# Reading a nanobody interface with a Luteibacter DUF4189 protein

## The starting design

The target is a DUF4189 domain-containing protein from Luteibacter, and the binder is a nanobody.

Target sequence: MLASIGIAALITASCAWAQCATGVNTGGGNCVPPDASGMPGYQPAQGNVPPTPAPVWRDTWGAIVIDSATGGAGTVTDRDTKSDAIRDATRDCESHGATGCKVEMTYYNQCAAVAWGVGGHGIARGPDKAKAEDDAMLSCNESASQCKVVYSGCSLARRVQ

Starting binder: EVQLVESGGGLVQTGDSLRLSCAASGSTLKIYSMAWFRQAPGKQRELVARVTINGRTDYADFAKVRFTISRDTAKQTVYLQMSSLRPEDTAVYYCAVRALFRSYWGQGTQVTVSS

The predicted pose of the binder on its target:
């Protein structure tokens, strides 16, 4: 279920869903901000300089909705809540006339990708588009042929302060 | 990636019929829906008709009686049969297709209906 994301290493293997493009997976689909202690963007305070107040981050959500029988689909990014992302991606799928739209994935503070082939598709999350695409291709190739990436996108934490 | 080739436009007289065609090529993905839109000078682009892979159709109100959309899934081709044409039908007609997360648009074909 889990794919690993290393902080200081090369492009890490994906953790399972709940992985974060911007941070460490804390379990249950939660992600930490990109500048938190222990993250690649962390900068400790310098010497006698007073610390700058930490930025405030807000989660952003994306969703991917597919009608796999017909190839209808919808997606959104940068939504404030999981339920908003699901609602809006479902509306996007339905706006093209699809009636069998189902949520394939939700994600936050990370990227996601879909690969599509003859006989199936693969879907994955990752810390960036490249990792998400690679893992979606691996998933697609487990059961399908002629796979190619048909979607990738990111919903990254947004600095609000 | 997906290429759309529109044909069948031209100059016709009020009351005439015209059949537009649009062939899609270059994609191995299922094309879920195919549609015709039109844009008259100075107006916003508007849906004329849409047909899905399952055969469901949607028509704009102005098109419901006079226009028929149909699709040949094997040839990946959509047709718009327009009858009883009126000068207000004068527009550039665009073919549009949807495959998964992307929409693709043709370059458009001019239809001109003279009095």
């Amino acid at each position: 279920m889990l794919a690993s994301i290393g902080i200081a290493a090369l492009i890490t293997a994906s953790c399972a869903w709940a992985q974060c493009a911007t941070g460490v997976n804390t379990g249950g689909g939660n992600c930490v901000p990109p500048d938190a202690s222990g993250m690649p963007g962390y900068q400790p305070a310098q010497g006698n300089v007073p610390p700058t107040p930490a930025p405030v981050w807000r989660d952003t959500w994306g969703a991917i909705v597919i009608d796999s029988a017909t190839g209808g689909a919808g997606t959104v990014t940068d939504r404030d809540t999981k339920s908003d992302a699901i609602r809006d991606a479902t509306r996007d799928c339905e706006s093209h006339g699809a009636t069998g739209c189902k949520v394939e994935m939700t994600y936050y503070n990370q990227c996601a990708a879909v690969a599509w082939g003859v006989g199936g598709h693969g879907i994955a999350r990752g810390p960036d588009k490249a990792k998400a695409e690679d893992d979606a291709m691996l998933s697609c190739n487990e059961s399908a042929s002629q796979c190619k990436v048909v979607y990738s996108g990111c919903s990254l934490a947004r600095r609000v302060q | 990636e997906v290429q759309l080739v529109e044909s069948g436009g031209g100059l016709v007289q009020t009351g005439d019929s015209l059949r537009l065609s649009c062939a899609a090529s270059g994609s191995t993905l299922k094309i879920y829906s195919m549609a015709w839109f039109r844009q008259a000078p100075g107006k916003q682009r508007e849906l004329v008709a849409r047909v899905t892979i399952n055969g469901r159709t949607d028509y704009a109100d102005f098109a419901k009686v006079r226009f028929t959309i149909s699709r040949d899934t094997a040839k990946q081709t959509v047709y718009l049969q327009m009858s009883s044409l009126r000068p207000e039908d004068t527009a550039v007609y665009y073919c549009a297709v949807r495959a998964l997360f992307r929409s693709y648009w043709g370059q458009g074909t001019q239809v001109t209906v003279s009095s």

Numbering is sequential along each chain, not by an antibody scheme. All structures and effects on binding here are computed, not measured.

In CDR3, binder L100 and F101 lie on the target's strands: L100 against G71, A73, W116 and V150, and F101 against I64, I66, A73, G74, T75, V114, V150 and Y151. Binder R98 reaches a target helix, forming a salt bridge with D92 and a hydrogen bond with H96.

In CDR1, L29 rests on target W116 and V150, K30 hydrogen-bonds to the backbone of target A69, and Y32 covers target T70, G71, G72 and H96. From CDR2, I53 touches target T70.

Each variant edits the reference, meaning the best design so far.

## L100F

The L100F variant is predicted to engage the target more strongly than the starting design. The ring keeps leucine's contacts with target G71, W116 and V150, but loses A73 and the backbone hydrogen bond to G71. Binder T28 gains a hydrogen bond to target K148. A broad aromatic face plausibly suits this nonpolar surface better. The edit is carried forward.

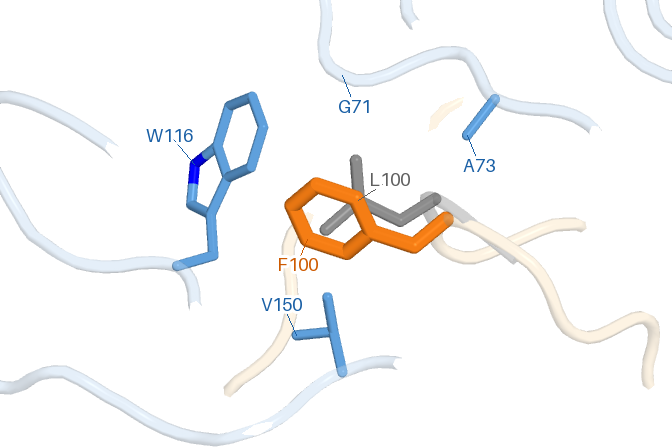
L100F near target G71, A73, W116 and V150, with the old side chain gray, the new one orange and target residues blue. Dashes in these pictures mark polar contacts in a single prediction; the discussion ignores those that don't recur across predictions.

## R50K

Predicted affinity after R50K stands below that of the reference. Arginine in CDR2 leans on target H96, whereas lysine cannot be placed reliably. Both are positive, so arginine's reach or flat guanidinium group probably matters. R50 stays.

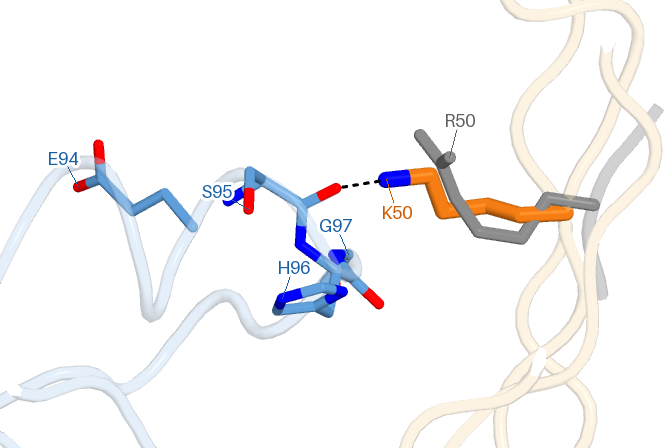
R50K beside target E94, S95, H96 and G97.

## Y32N

With Y32N, the complex is expected to form about as readily as before. In the reference, tyrosine touches target T70, G72, G97 and A98 and hydrogen-bonds to the G97 and A98 backbone. Asparagine retains only G72, suggesting that tyrosine's extra contacts bring little net benefit. The reference is unchanged.

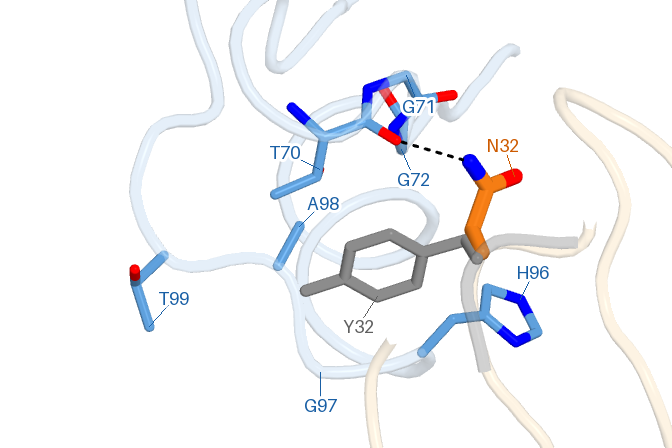
Y32N near target T70–G72 and H96–T99.

## Y32H

With the reference as baseline, Y32H leaves modelled affinity about level. Histidine contacts target T70, G71, G72 and H96, trading tyrosine's hydrogen bonds for one to the H96 backbone. Binder K30 gains target T70, while T28 loses its bond to K148. These exchanges seem to cancel, and the edit is not kept.

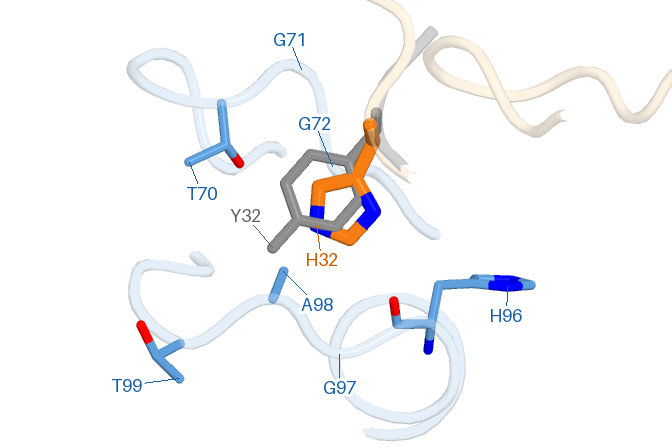
Y32H near target T70–G72 and H96–T99.

## Y32F

The Y32F variant engages the target more strongly than the reference in the prediction. Without the hydroxyl, the bonds to target G97 and A98 disappear, and the ring sits against T70, G72 and H96. Binder T28 again loses its bond to K148. Perhaps a nonpolar ring fills this spot without the cost of stripping water from a polar group. F32 joins the reference.

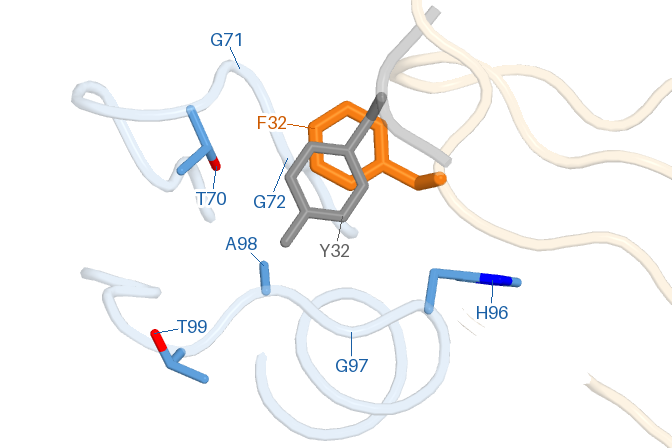
Y32F near target T70–G72 and H96–T99.

## T52N

Computed affinity after T52N falls below the reference's. Threonine in CDR2 rests against the target loop at G97, which asparagine only grazes, and binder F101 loses target V114. Threonine's compact, branched shape may fit better, and it stays.

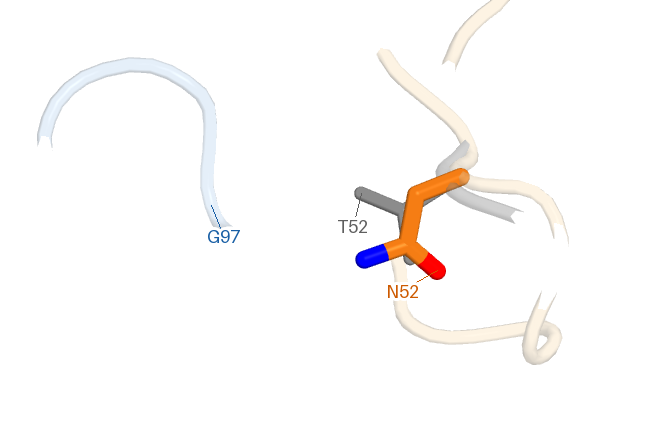
T52N beside target G97, with the old binder laid onto the new pose.

## R98L

If the binder undergoes R98L, the complex is predicted to form far less readily. Arginine pairs with target D92 and hydrogen-bonds to H96 and the A73 backbone. Leucine's placement is uncertain, but its side chain can supply neither charge nor hydrogen bonds, which probably explains the loss. R98 is retained.

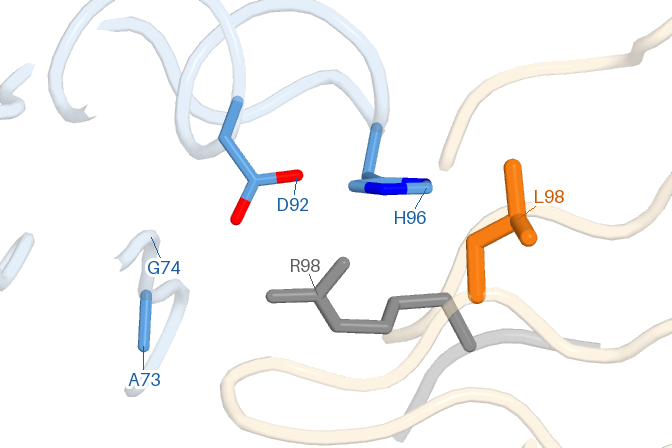
R98L near target A73, G74, D92 and H96, with the variant laid onto the earlier pose.

## D58T

Against the reference, D58T raises predicted affinity. Neither residue at this CDR2 position touches the target consistently, so contacts do not explain the gain. An indirect effect of removing negative charge is possible. T58 is carried forward.

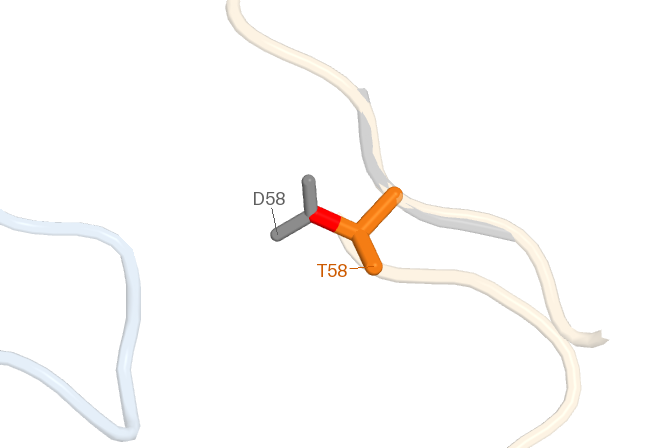
D58T, with the old binder laid onto the new pose and no target residue close enough to draw.

## T28S

The T28S variant is modelled as engaging the target far less strongly. Threonine in CDR1 merely brushes target K148, and serine makes no lasting contact. Elsewhere, binder S33 and T52 gain target H96, while L29 loses V150, F32 loses G97, and R50 loses a hydrogen bond to the S95 backbone. The missing methyl group may matter by shifting how the loops sit. T28 stays.

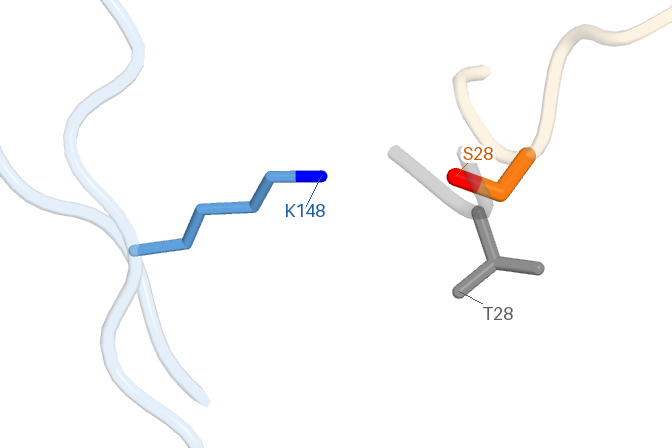
T28S beside target K148.

## L29F/A99L

Predicted affinity after L29F/A99L stands above the reference's. Where L29 reaches only target V150, phenylalanine spans W116, K148 and V150. Position 99 in CDR3 makes no consistent contact as either residue. Wider nonpolar coverage is a plausible cause, but the edits come together, so neither can take the credit. Both are kept.

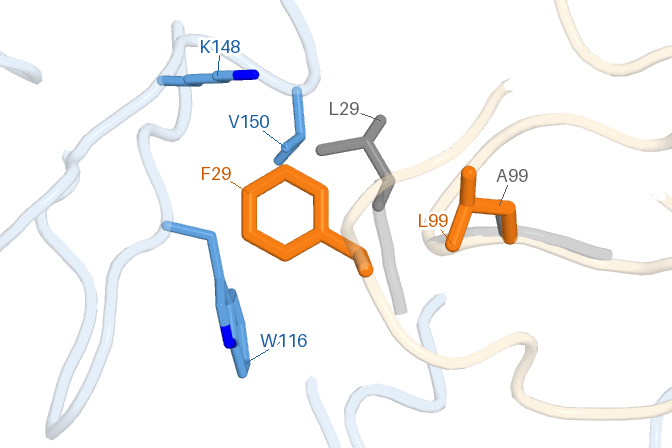
L29F/A99L with target W116, K148 and V150.

## F29M/F101S

With F29M/F101S, the complex is expected to form far less readily. Methionine keeps target W116 and V150 but loses K148. Serine keeps A73, G74 and T75, adding a hydrogen bond to T75, but abandons I64, I66, V114, V150 and Y151. Binder F100 shifts from G71 toward I66 and A73. Lost hydrophobic burial is a likely cause, though each edit's share is unknown. Neither is adopted.

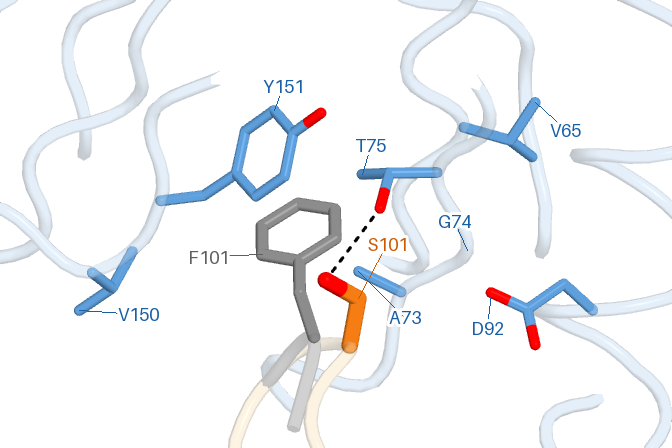
F101S near target V65, A73–T75, D92, V150 and Y151.

## F32Y

Relative to the reference, F32Y lowers computed affinity. Both rings touch target T70, G72, H96, G97 and A98, and tyrosine restores the backbone hydrogen bonds to G97 and A98. As in the forward edit, those bonds apparently fail to repay burying the hydroxyl. F32 remains.

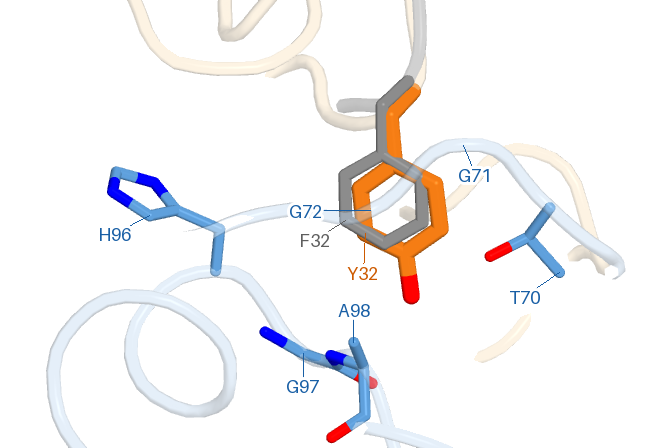
F32Y near target T70–G72 and H96–A98.

## F101I

The F101I variant is predicted to engage the target far less strongly. Isoleucine holds target A73, G74, T75 and Y151 but misses I64, I66, V114 and V150. Binder F100 leaves G71 for I66, A73 and V114, evidently without compensating. Hydrophobicity alone seems insufficient: this site appears to need the ring's size and shape. F101 stays.

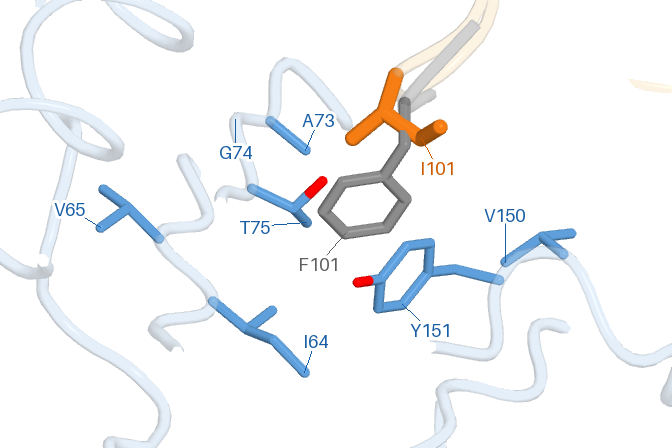
F101I near target I64, V65, A73–T75, V150 and Y151.

## F100Y

Modelled affinity after F100Y stands below the reference's. Tyrosine touches the same target residues, G71, W116 and V150, but adds no hydrogen bond, and binder F29 loses W116. The hydroxyl may be poorly accommodated or may disturb the neighbouring ring. F100 is retained.

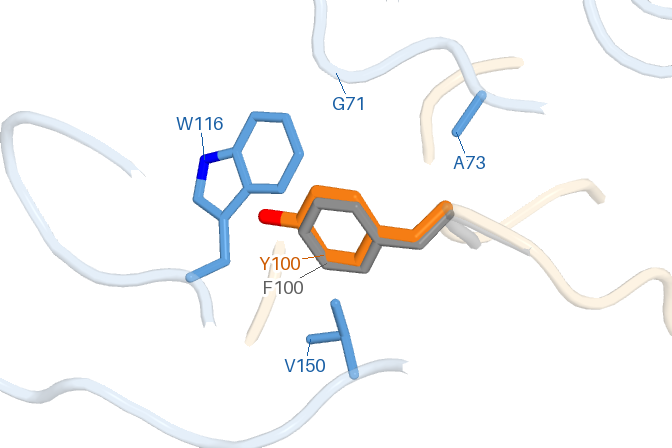
F100Y near target G71, A73, W116 and V150.

## F32E

If the binder undergoes F32E, the complex is predicted to form far less readily. The ring lying between target T70 and the H96–A98 stretch gives way to a glutamate with no dependable placement. Since neutral asparagine and histidine matched tyrosine earlier, negative charge beside backbone carbonyls is a likely problem. The edit is dropped.

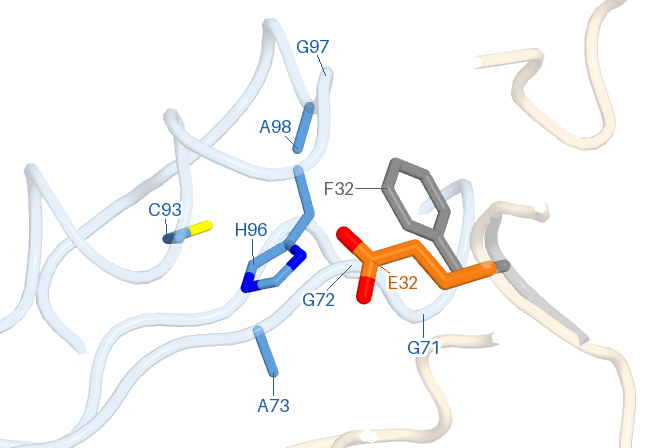
F32E near target G71–A73, C93 and H96–A98, with the variant laid onto the earlier pose.

## R98I

With the reference as baseline, R98I sharply lowers predicted affinity. Isoleucine still touches target H96, but the D92 salt bridge and the hydrogen bonds to H96 and A73 vanish. Binder R50 also loses H96. Together with R98L, this suggests that nonpolar bulk cannot replace arginine's polar network. R98 stays.

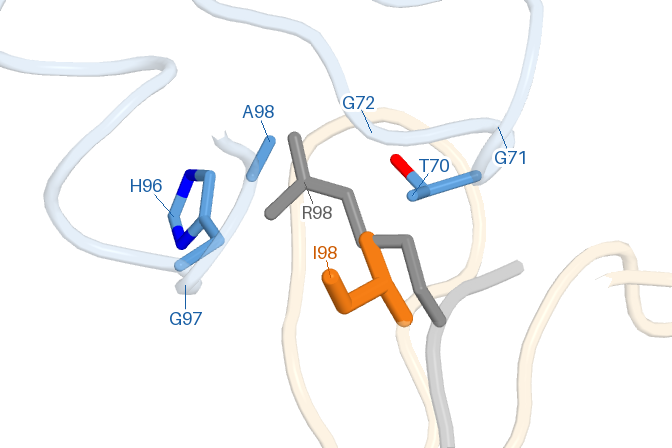
R98I near target T70–G72 and H96–A98, with the old binder laid onto the new pose.

## T52Y

The T52Y variant is computed to engage the target less strongly. Tyrosine keeps the contact with target G97, but binder R50 loses S95 and H96, and binder R56 loses T99. The larger ring probably disturbs its CDR2 neighbours, and the edit is not kept.

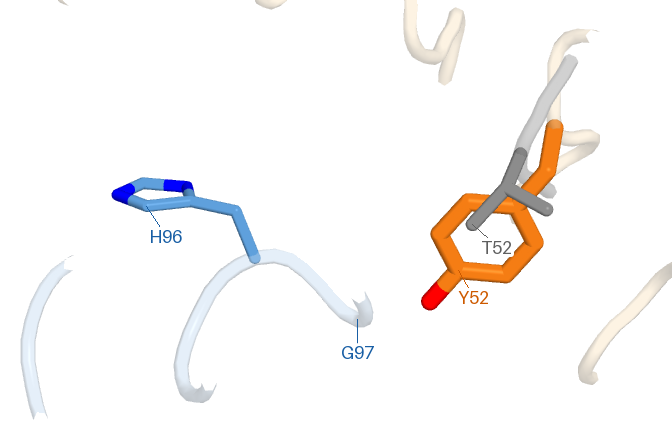
T52Y beside target H96 and G97.

## What this target wants from a binder

The best design carries L29F/Y32F/D58T/A99L/L100F. It is predicted to bind far better than the starting design, and its interface is modelled with confidence.

Final binder: EVQLVESGGGLVQTGDSLRLSCAASGSTFKIFSMAWFRQAPGKQRELVARVTINGRTTYADFAKVRFTISRDTAKQTVYLQMSSLRPEDTAVYYCAVRLFFRSYWGQGTQVTVSS

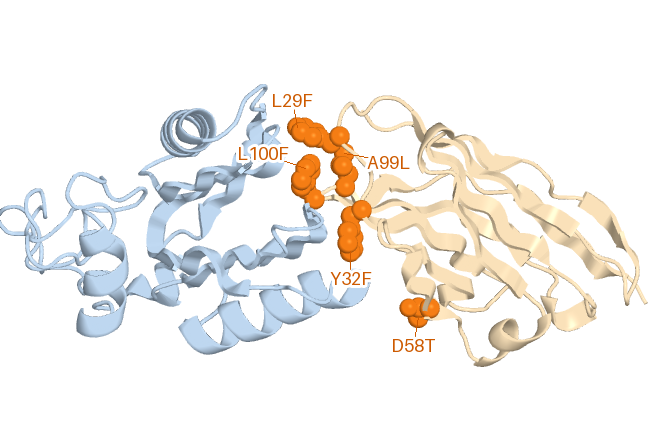
The final complex, with the target pale blue, the binder pale orange and side chains that differ from the start as orange spheres.

On the target's strands, the predictions favor phenylalanines: binder F101 across the patch around I64, I66, V114 and Y151, and F100 over G71, W116 and V150. F29 extends this coverage, although its gain is seen only together with L99. Binder F32 is likewise preferred between target T70 and H96.

At the helix, they favor arginines: binder R98 for target D92 and H96, and R50 for H96 and the S95 backbone. Threonine is preferred at binder positions 28, 52 and 58, the last without evident contact.

The predictions argue against hydroxyls on the rings at 32 and 100, negative charge at 32, a smaller side chain at 101, nonpolar replacements at 98 and bulk at 52. Even the conservative T28S and R50K are predicted to weaken binding.